Biochemist: The target is the BON domain-containing protein from Actinoplanes missouriensis: MRLTLASIAAAGEAITGNDAEEMISSIRAAFAAESEIEHVSVRIRTGFIAVGIFTVAAETARTNSCIRGVLERLGFANYSIRNVPLPEVVLEENSR

The starting minibinder is: RRSYEMEVTVEEVNGRERVRVRIRDRDGRIVERLEGPGRVILRDSYRRRNERGELVEVVVLVVEVFDGDDSEFKLFIIIRR

Folding the sequences together gives this model.
């Protein structure tokens, strides 16, 4: 499992209520169409939208290219992508 | 049966965001800790099947840690049955 974090600039517009829910749903749906993605987490923050893309594949460049493609199809032009290092510790219940 | 609990506290001190993360085992002992300047980016959980076909819950927390002009992200993961 790998996490890639996309931060989408939203400083020019406040997104609240039903519009926020629709935007979150649209982002999730667009990423869910990609077969290499295990899960997508979306949270609207002050000034930006945080999108966590969880993948099984290890290839960073391919993942980043896929994410850029999805974000641009959704009409987002101002975003950044960062790969988040795997944690040193993964805590598993009932395995200890 | 749960063996880990994640406690996340977010506060603002003198206009600066701070975060405190504590993960405790079933004995109440802290097994993971993060405290200092930072903010929560994502907190979520989802279900997946593991290599044995068992349905598990993946609990995730992403924190941005501030270090002067730089920042880095920390990922915490708990796998639950």
């Amino acid at each position: 499992m790998r996490l890639t974090l996309a931060s989408i600039a939203a400083a020019g517009e406040a997104i609240t209520g039903n519009d926020a829910e629709e935007m979150i749903s649209s982002i999730r749906a667009a990423f869910a169409a990609e077969s290499e993605i295990e899960h997508v987490s979306v949270r609207i923050r002050t000034g930006f939208i945080a999108v966590g893309i969880f993948t099984v594949a290890a290839e960073t460049a391919r993942t980043n290219s896929c994410i850029r493609g999805v974000l641009e199809r959704l009409g987002f032009a101002n975003y950044s992508i960062r790969n988040v290092p795997l944690p040193e510790v993964v805590l598993e219940e009932n395995s200890r | 049966r749960r063996s880990y609990e994640m406690e996340v506290t977010v506060e603002e001190v003198n206009g600066r965001e701070r975060v405190r993360v504590r993960i405790r085992d079933r004995d109440g002992r802290i097994v993971e800790r993060l405290e200092g300047p930072g903010r929560v980016i994502l907190r979520d959980s989802y279900r997946r099947r593991n290599e044995r076909g068992e349905l598990v819950e993946v609990v995730v927390l992403v924190v941005e840690v501030f270090d002067g002009d730089d920042s880095e992200f920390k990922l915490f993961i708990i796998i639950r049955r």

Structural biologist: All the structures and outcomes here are computed predictions, and none has been tested experimentally.

Biochemist: Does mutating the binder with E32R, Y46L and I78A reduce its hold on the target?

Structural biologist: Yes, the predicted hold is greatly reduced. Binder Y46, on strand 3, hydrogen-bonds to target E38 and lies against E38 and H39; leucine keeps only H39. Binder A78 only grazes target L91, and binder R80 loses its salt bridge to target E93. The new R32 meets target V89, apparently without compensating. The starting design remains our template.

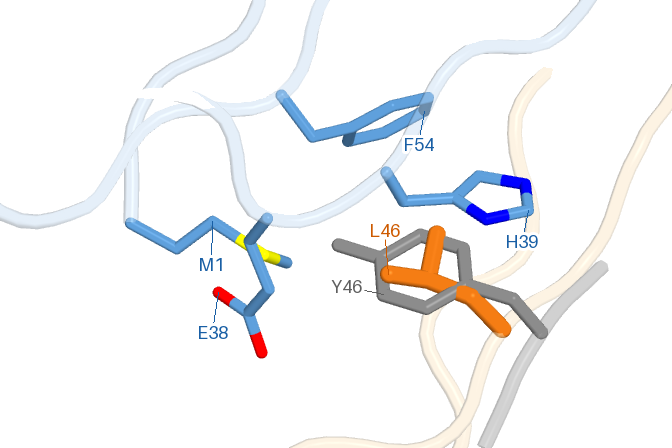
Y46L is shown with the old side chain in gray, the new one in orange, and target M1, E38, H39 and F54 in blue. Dashes in these pictures mark polar contacts in a single prediction; only those that persist from model to model count as bonds in the text.

Biochemist: Would you expect Y46W to destabilise the complex?

Structural biologist: No, the complex is predicted to be stabilised. Tryptophan keeps the hydrogen bond to target E38 and the contact with H39, while also reaching M1 and F54. Its larger ring probably covers this hydrophobic patch better. Binder R2 also gains backbone hydrogen bonding to target N94. This mutant becomes the template.

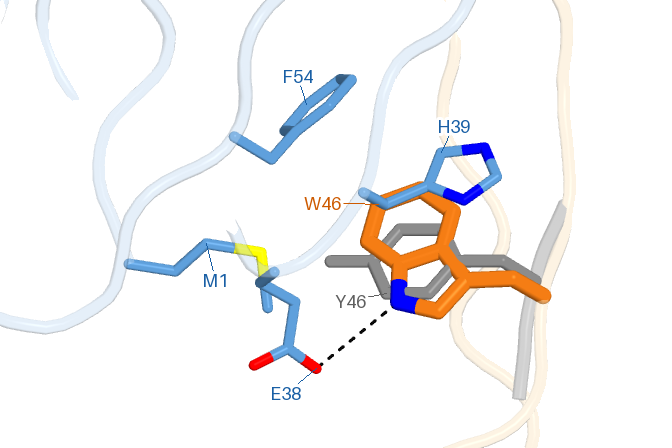
Y46W is shown beside target M1, E38, H39 and F54.

Biochemist: Does E11Y make it bind better?

Structural biologist: No, predicted binding stays about the same. Neither side chain at this strand 1 position makes lasting contact with the target, so the ring presumably has nothing to add. The template keeps E11.

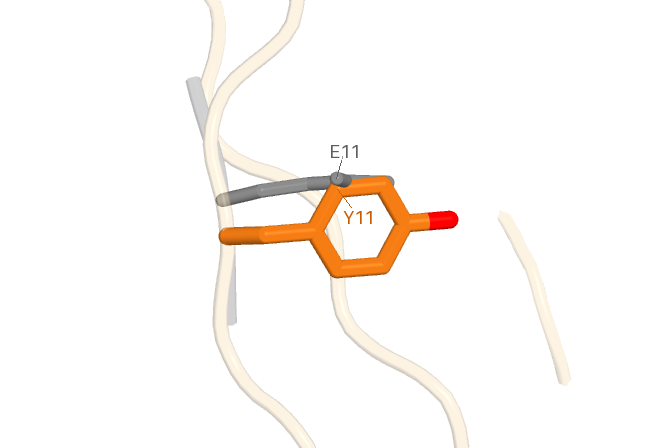
E11Y is shown with no target residue near enough to draw.

Biochemist: Rate V10E, E32Y and L75W together: helps, hurts, or neutral?

Structural biologist: Helps, by prediction. On strand 5, binder L75 touches target L3 and P87. Tryptophan adds target M1, R2, F54, V84 and L86 and hydrogen-bonds with the backbone at P85 and E88, apparently filling a largely hydrophobic pocket. Binder E10 forms a salt bridge with target R43, while binder Y32 rests against target E88 and V89 and hydrogen-bonds to E88. Any of the three could contribute, and all enter the template.

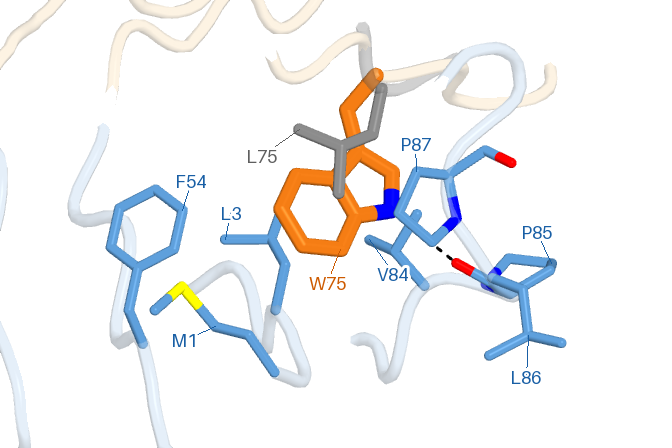
L75W is shown among target M1, L3, F54, V84, P85, L86 and P87.

Biochemist: Is it true that R1D, L42Y, E72W and W75Y would leave binding unaffected?

Structural biologist: No, predicted binding drops sharply. Binder Y75 no longer nestles against target M1, R2 or F54. Binder Y42 gains contacts, including hydrogen bonds to the target backbone from A50 to G52, while positions 1 and 72 hardly engage the target before or after. A less well filled pocket is a plausible cause, though the effects can't be separated. The template stands.

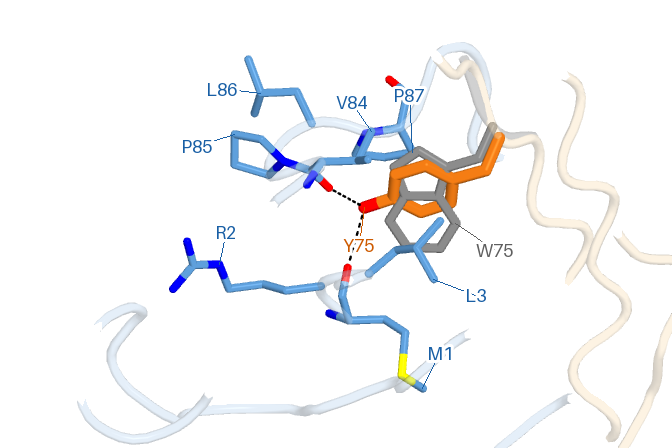
W75Y is shown among target M1, R2, L3, V84, P85, L86 and P87.

Biochemist: Is binding preserved, improved, or reduced following I41L, F76I, I78A and R81N?

Structural biologist: Improved, in the prediction. Binder L41 settles against target F48, and binder A78 against target L91, where the isoleucines make only glancing contact. Binder I76 keeps target V89 but gives up E88, and binder N81 pairs backbone to backbone with target E93. These small adjustments don't single out a cause. All four join the template.

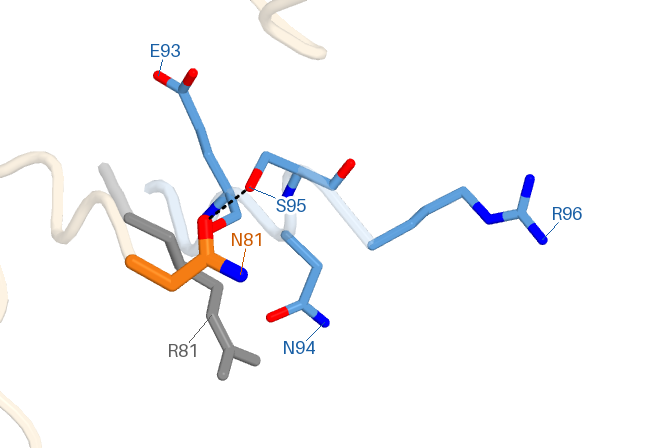
R81N is shown beside target E93, N94, S95 and R96.

Biochemist: Do E10V, W46Y, A78I and N81R loosen the binder's hold?

Structural biologist: Yes, the modelled hold is weaker. All four restore starting residues. Binder Y46 hydrogen-bonds to target E38 but loses M1 and F54, and binder I78 only brushes target L91, although binder R81 gains a salt bridge with target E92. The result fits the earlier advantage of tryptophan at 46, without isolating it. We keep the template.

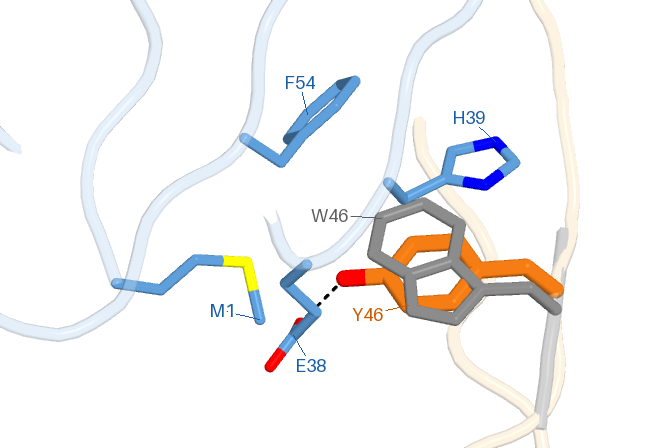
W46Y is shown beside target M1, E38, H39 and F54.

Biochemist: Would you expect Y32E, W46Y and N81Q to destabilise the complex?

Structural biologist: Yes, I'd expect it to be strongly destabilised. Binder position 46 again loses target M1 and F54. Binder E32 keeps target V89 but loses E88, whose negative charge may repel it, and binder Q81 loses the backbone pairing with target E93. The losses may add up across the interface, and none of these mutations is kept.

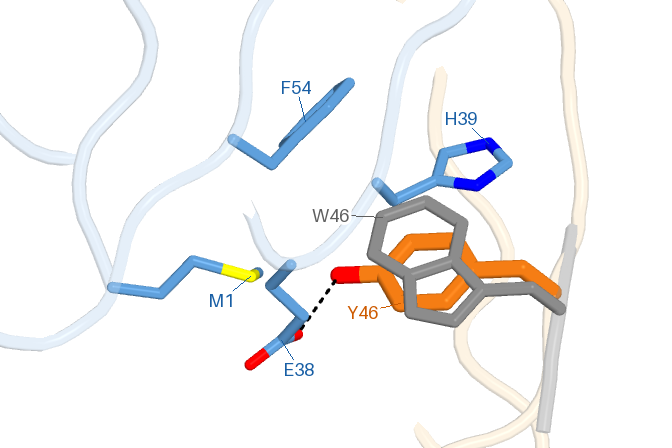
W46Y is shown in this mutant with target M1, E38, H39 and F54.

Biochemist: Do D44Q, W46L and I79H make it bind better?

Structural biologist: No, it is predicted to bind far worse. Binder D44 hydrogen-bonds to target H39 and S41, whereas the longer, neutral glutamine keeps only S41. Binder L46 retains target M1 and H39 but loses E38 and F54. On strand 5, binder H79 touches target E92 but loses the backbone bond to E93. Each could matter, and the template is unchanged.

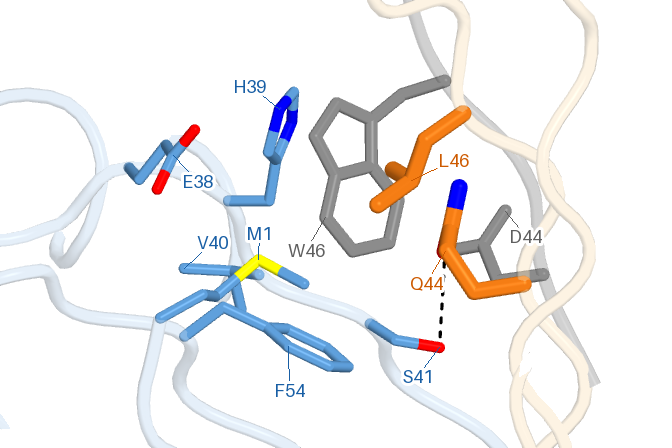
W46L and D44Q are shown with target M1, E38, H39, V40, S41 and F54.

Biochemist: How would you rate R80K: helps, hurts, or neutral?

Structural biologist: Neutral, as modelled. Lysine still lies against target E93 but lacks arginine's salt bridge, suggesting that this bridge near the binder's end contributes little. The template keeps R80.

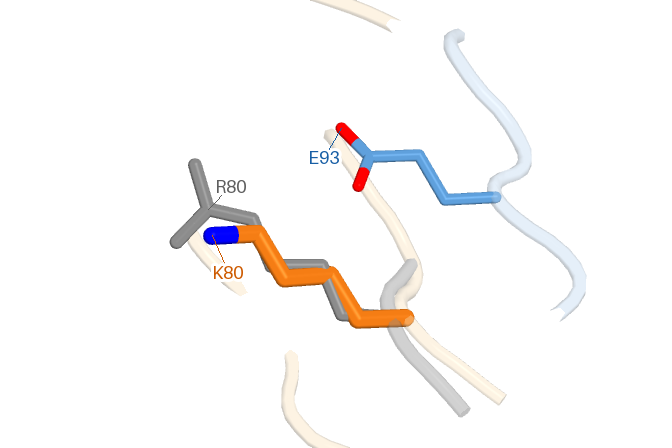
R80K is shown beside target E93.

Biochemist: Is it true that N81Y would leave binding unaffected?

Structural biologist: Yes, predicted binding is essentially unaffected. The binder's last residue bonds to target E93 through its backbone, which tyrosine does too, and the ring finds no steady partner. N81 stays.

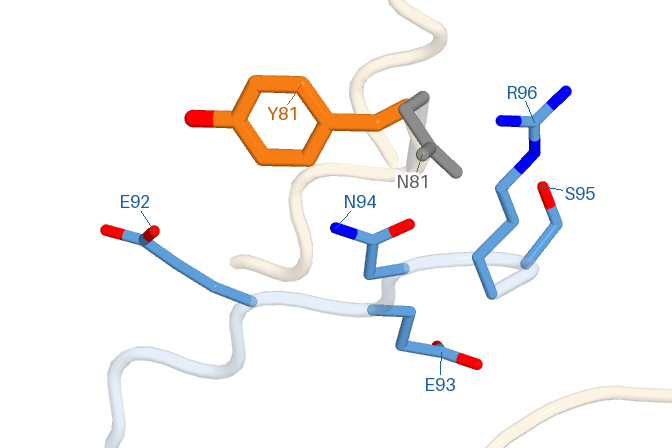
N81Y is shown near target E92, E93, N94, S95 and R96.

Biochemist: Is binding preserved, improved, or reduced following L41S, L42N, I77V and I79M?

Structural biologist: Greatly reduced in the prediction, and the binder sits differently on the target. The polar replacements on strand 3 make hydrogen bonds but give up the leucines' contacts with target F48, V42 and A50. On strand 5, binder V77 loses backbone pairing with target V89, and binder M79 with target L91 and E93. Losing hydrophobic anchors may drive the shift, but with the whole binder moving, blame is hard to assign. The template stands.

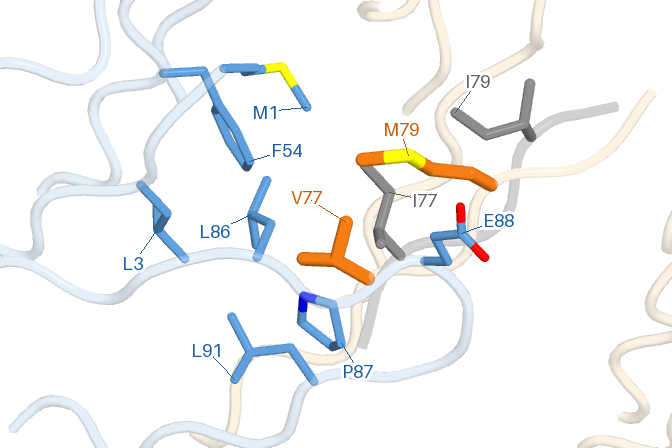
I77V and I79M are shown with target M1, L3, F54, L86, P87, E88 and L91.

Biochemist: Does W75L alone reduce the binder's hold?

Structural biologist: Yes, the computed hold is reduced. Leucine keeps target L3 and P87 and the backbone bond to E88, but loses M1, R2, F54, V84 and L86. This isolates the tryptophan's value, and suggests that the pocket needs bulk as well as hydrophobicity. W75 stays.

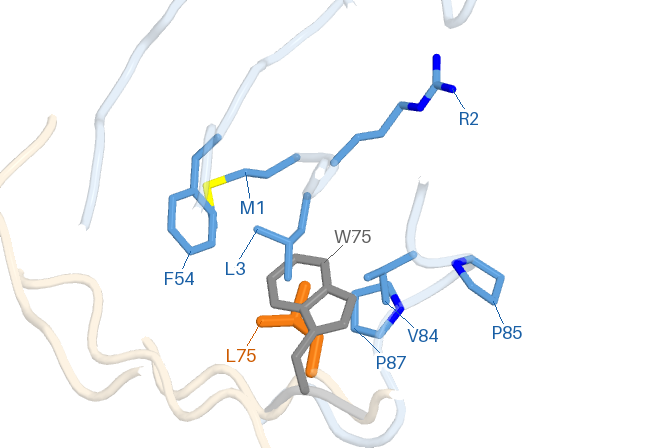
W75L is shown among target M1, R2, L3, F54, V84, P85 and P87.

Biochemist: Would you expect Y32E, W75L and N81Q to destabilise the complex?

Structural biologist: Yes, it is predicted to be destabilised. Binder L75 again reaches less of the pocket, and binder E32 loses target E88, though this time binder Q81 keeps its backbone bond to target E93. The setback resembles that of W75L alone, so the other two mutations show no clear added cost. None is adopted.

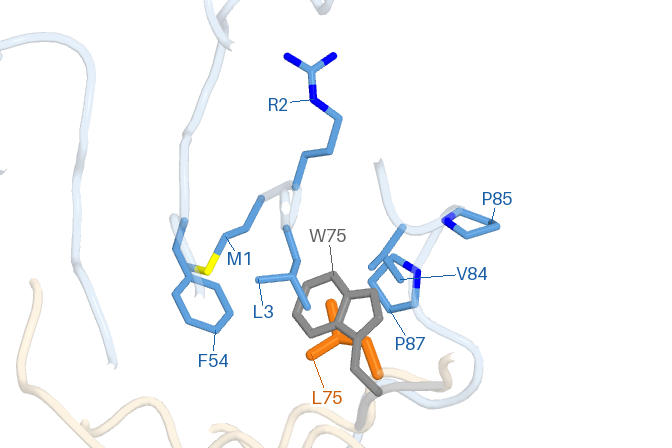
W75L is shown in this mutant with target M1, R2, L3, F54, V84, P85 and P87.

Biochemist: Does W75D make it bind better?

Structural biologist: No, predicted binding is far worse. Aspartate forms a salt bridge with target R82 and keeps V84 and the E88 backbone bond, but abandons the rest of the pocket. Binder V62 and F73 also lose target L3 and V84, respectively. A small, charged side chain probably suits this nonpolar site poorly, even with a partner charge nearby. The template keeps tryptophan.

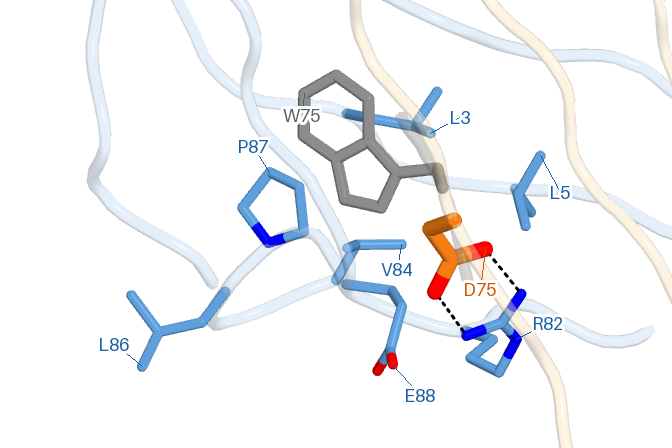
W75D is shown among target L3, L5, R82, V84, L86, P87 and E88.

Biochemist: Rate E17S: helps, hurts, or neutral?

Structural biologist: Neutral, by prediction. Binder E17, on strand 2, forms a salt bridge with target R45, while serine makes no lasting contact. Water may compete well enough for those charges that pairing them gains little. E17 stays.

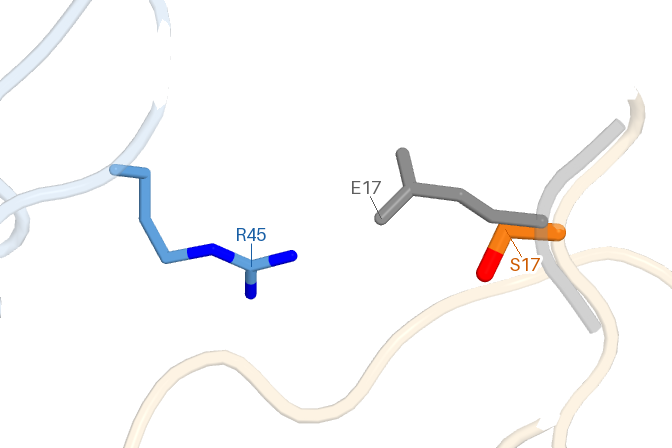
E17S is shown beside target R45.

Biochemist: Which design comes out best overall?

Structural biologist: The current template, predicted to bind far better than the start. It carries V10E, E32Y, I41L, Y46W, L75W, F76I, I78A and R81N: RRSYEMEVTEEEVNGRERVRVRIRDRDGRIVYRLEGPGRVLLRDSWRRRNERGELVEVVVLVVEVFDGDDSEFKWIIAIRN

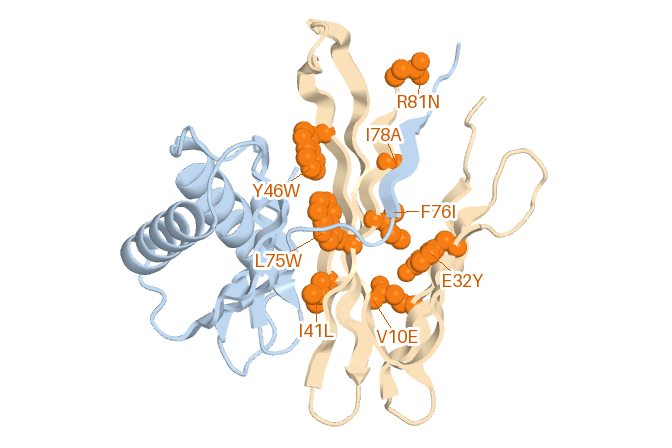
The whole final complex is shown with the target in pale blue, the binder in pale orange, and side chains that differ from the start as orange spheres.

Biochemist: So what does this target want from a binder?

Structural biologist: The predictions most clearly favor tryptophan at binder positions 46 and 75, each supported by a single mutation. W46 covers target M1, H39 and F54, and W75 occupies the pocket lined by target M1, L3, F54, V84, L86 and P87. They also favor keeping the backbone of binder residues 75, 77, 79 and 81 paired with the target stretch from E88 to E93.

With less certainty, since these positions change only in groups, they favor the binder's leucines at 41 and 42 against target F48 and A50, aspartate at 44 for target H39 and S41, tyrosine at 32 beside target E88, and isoleucines at 77 and 79. Binder positions 11, 17, 80 and 81 tolerate the single substitutions tried, even when a salt bridge disappears. The predictions argue against shrinking either tryptophan, especially to aspartate at 75, and more tentatively against making 41 and 42 polar.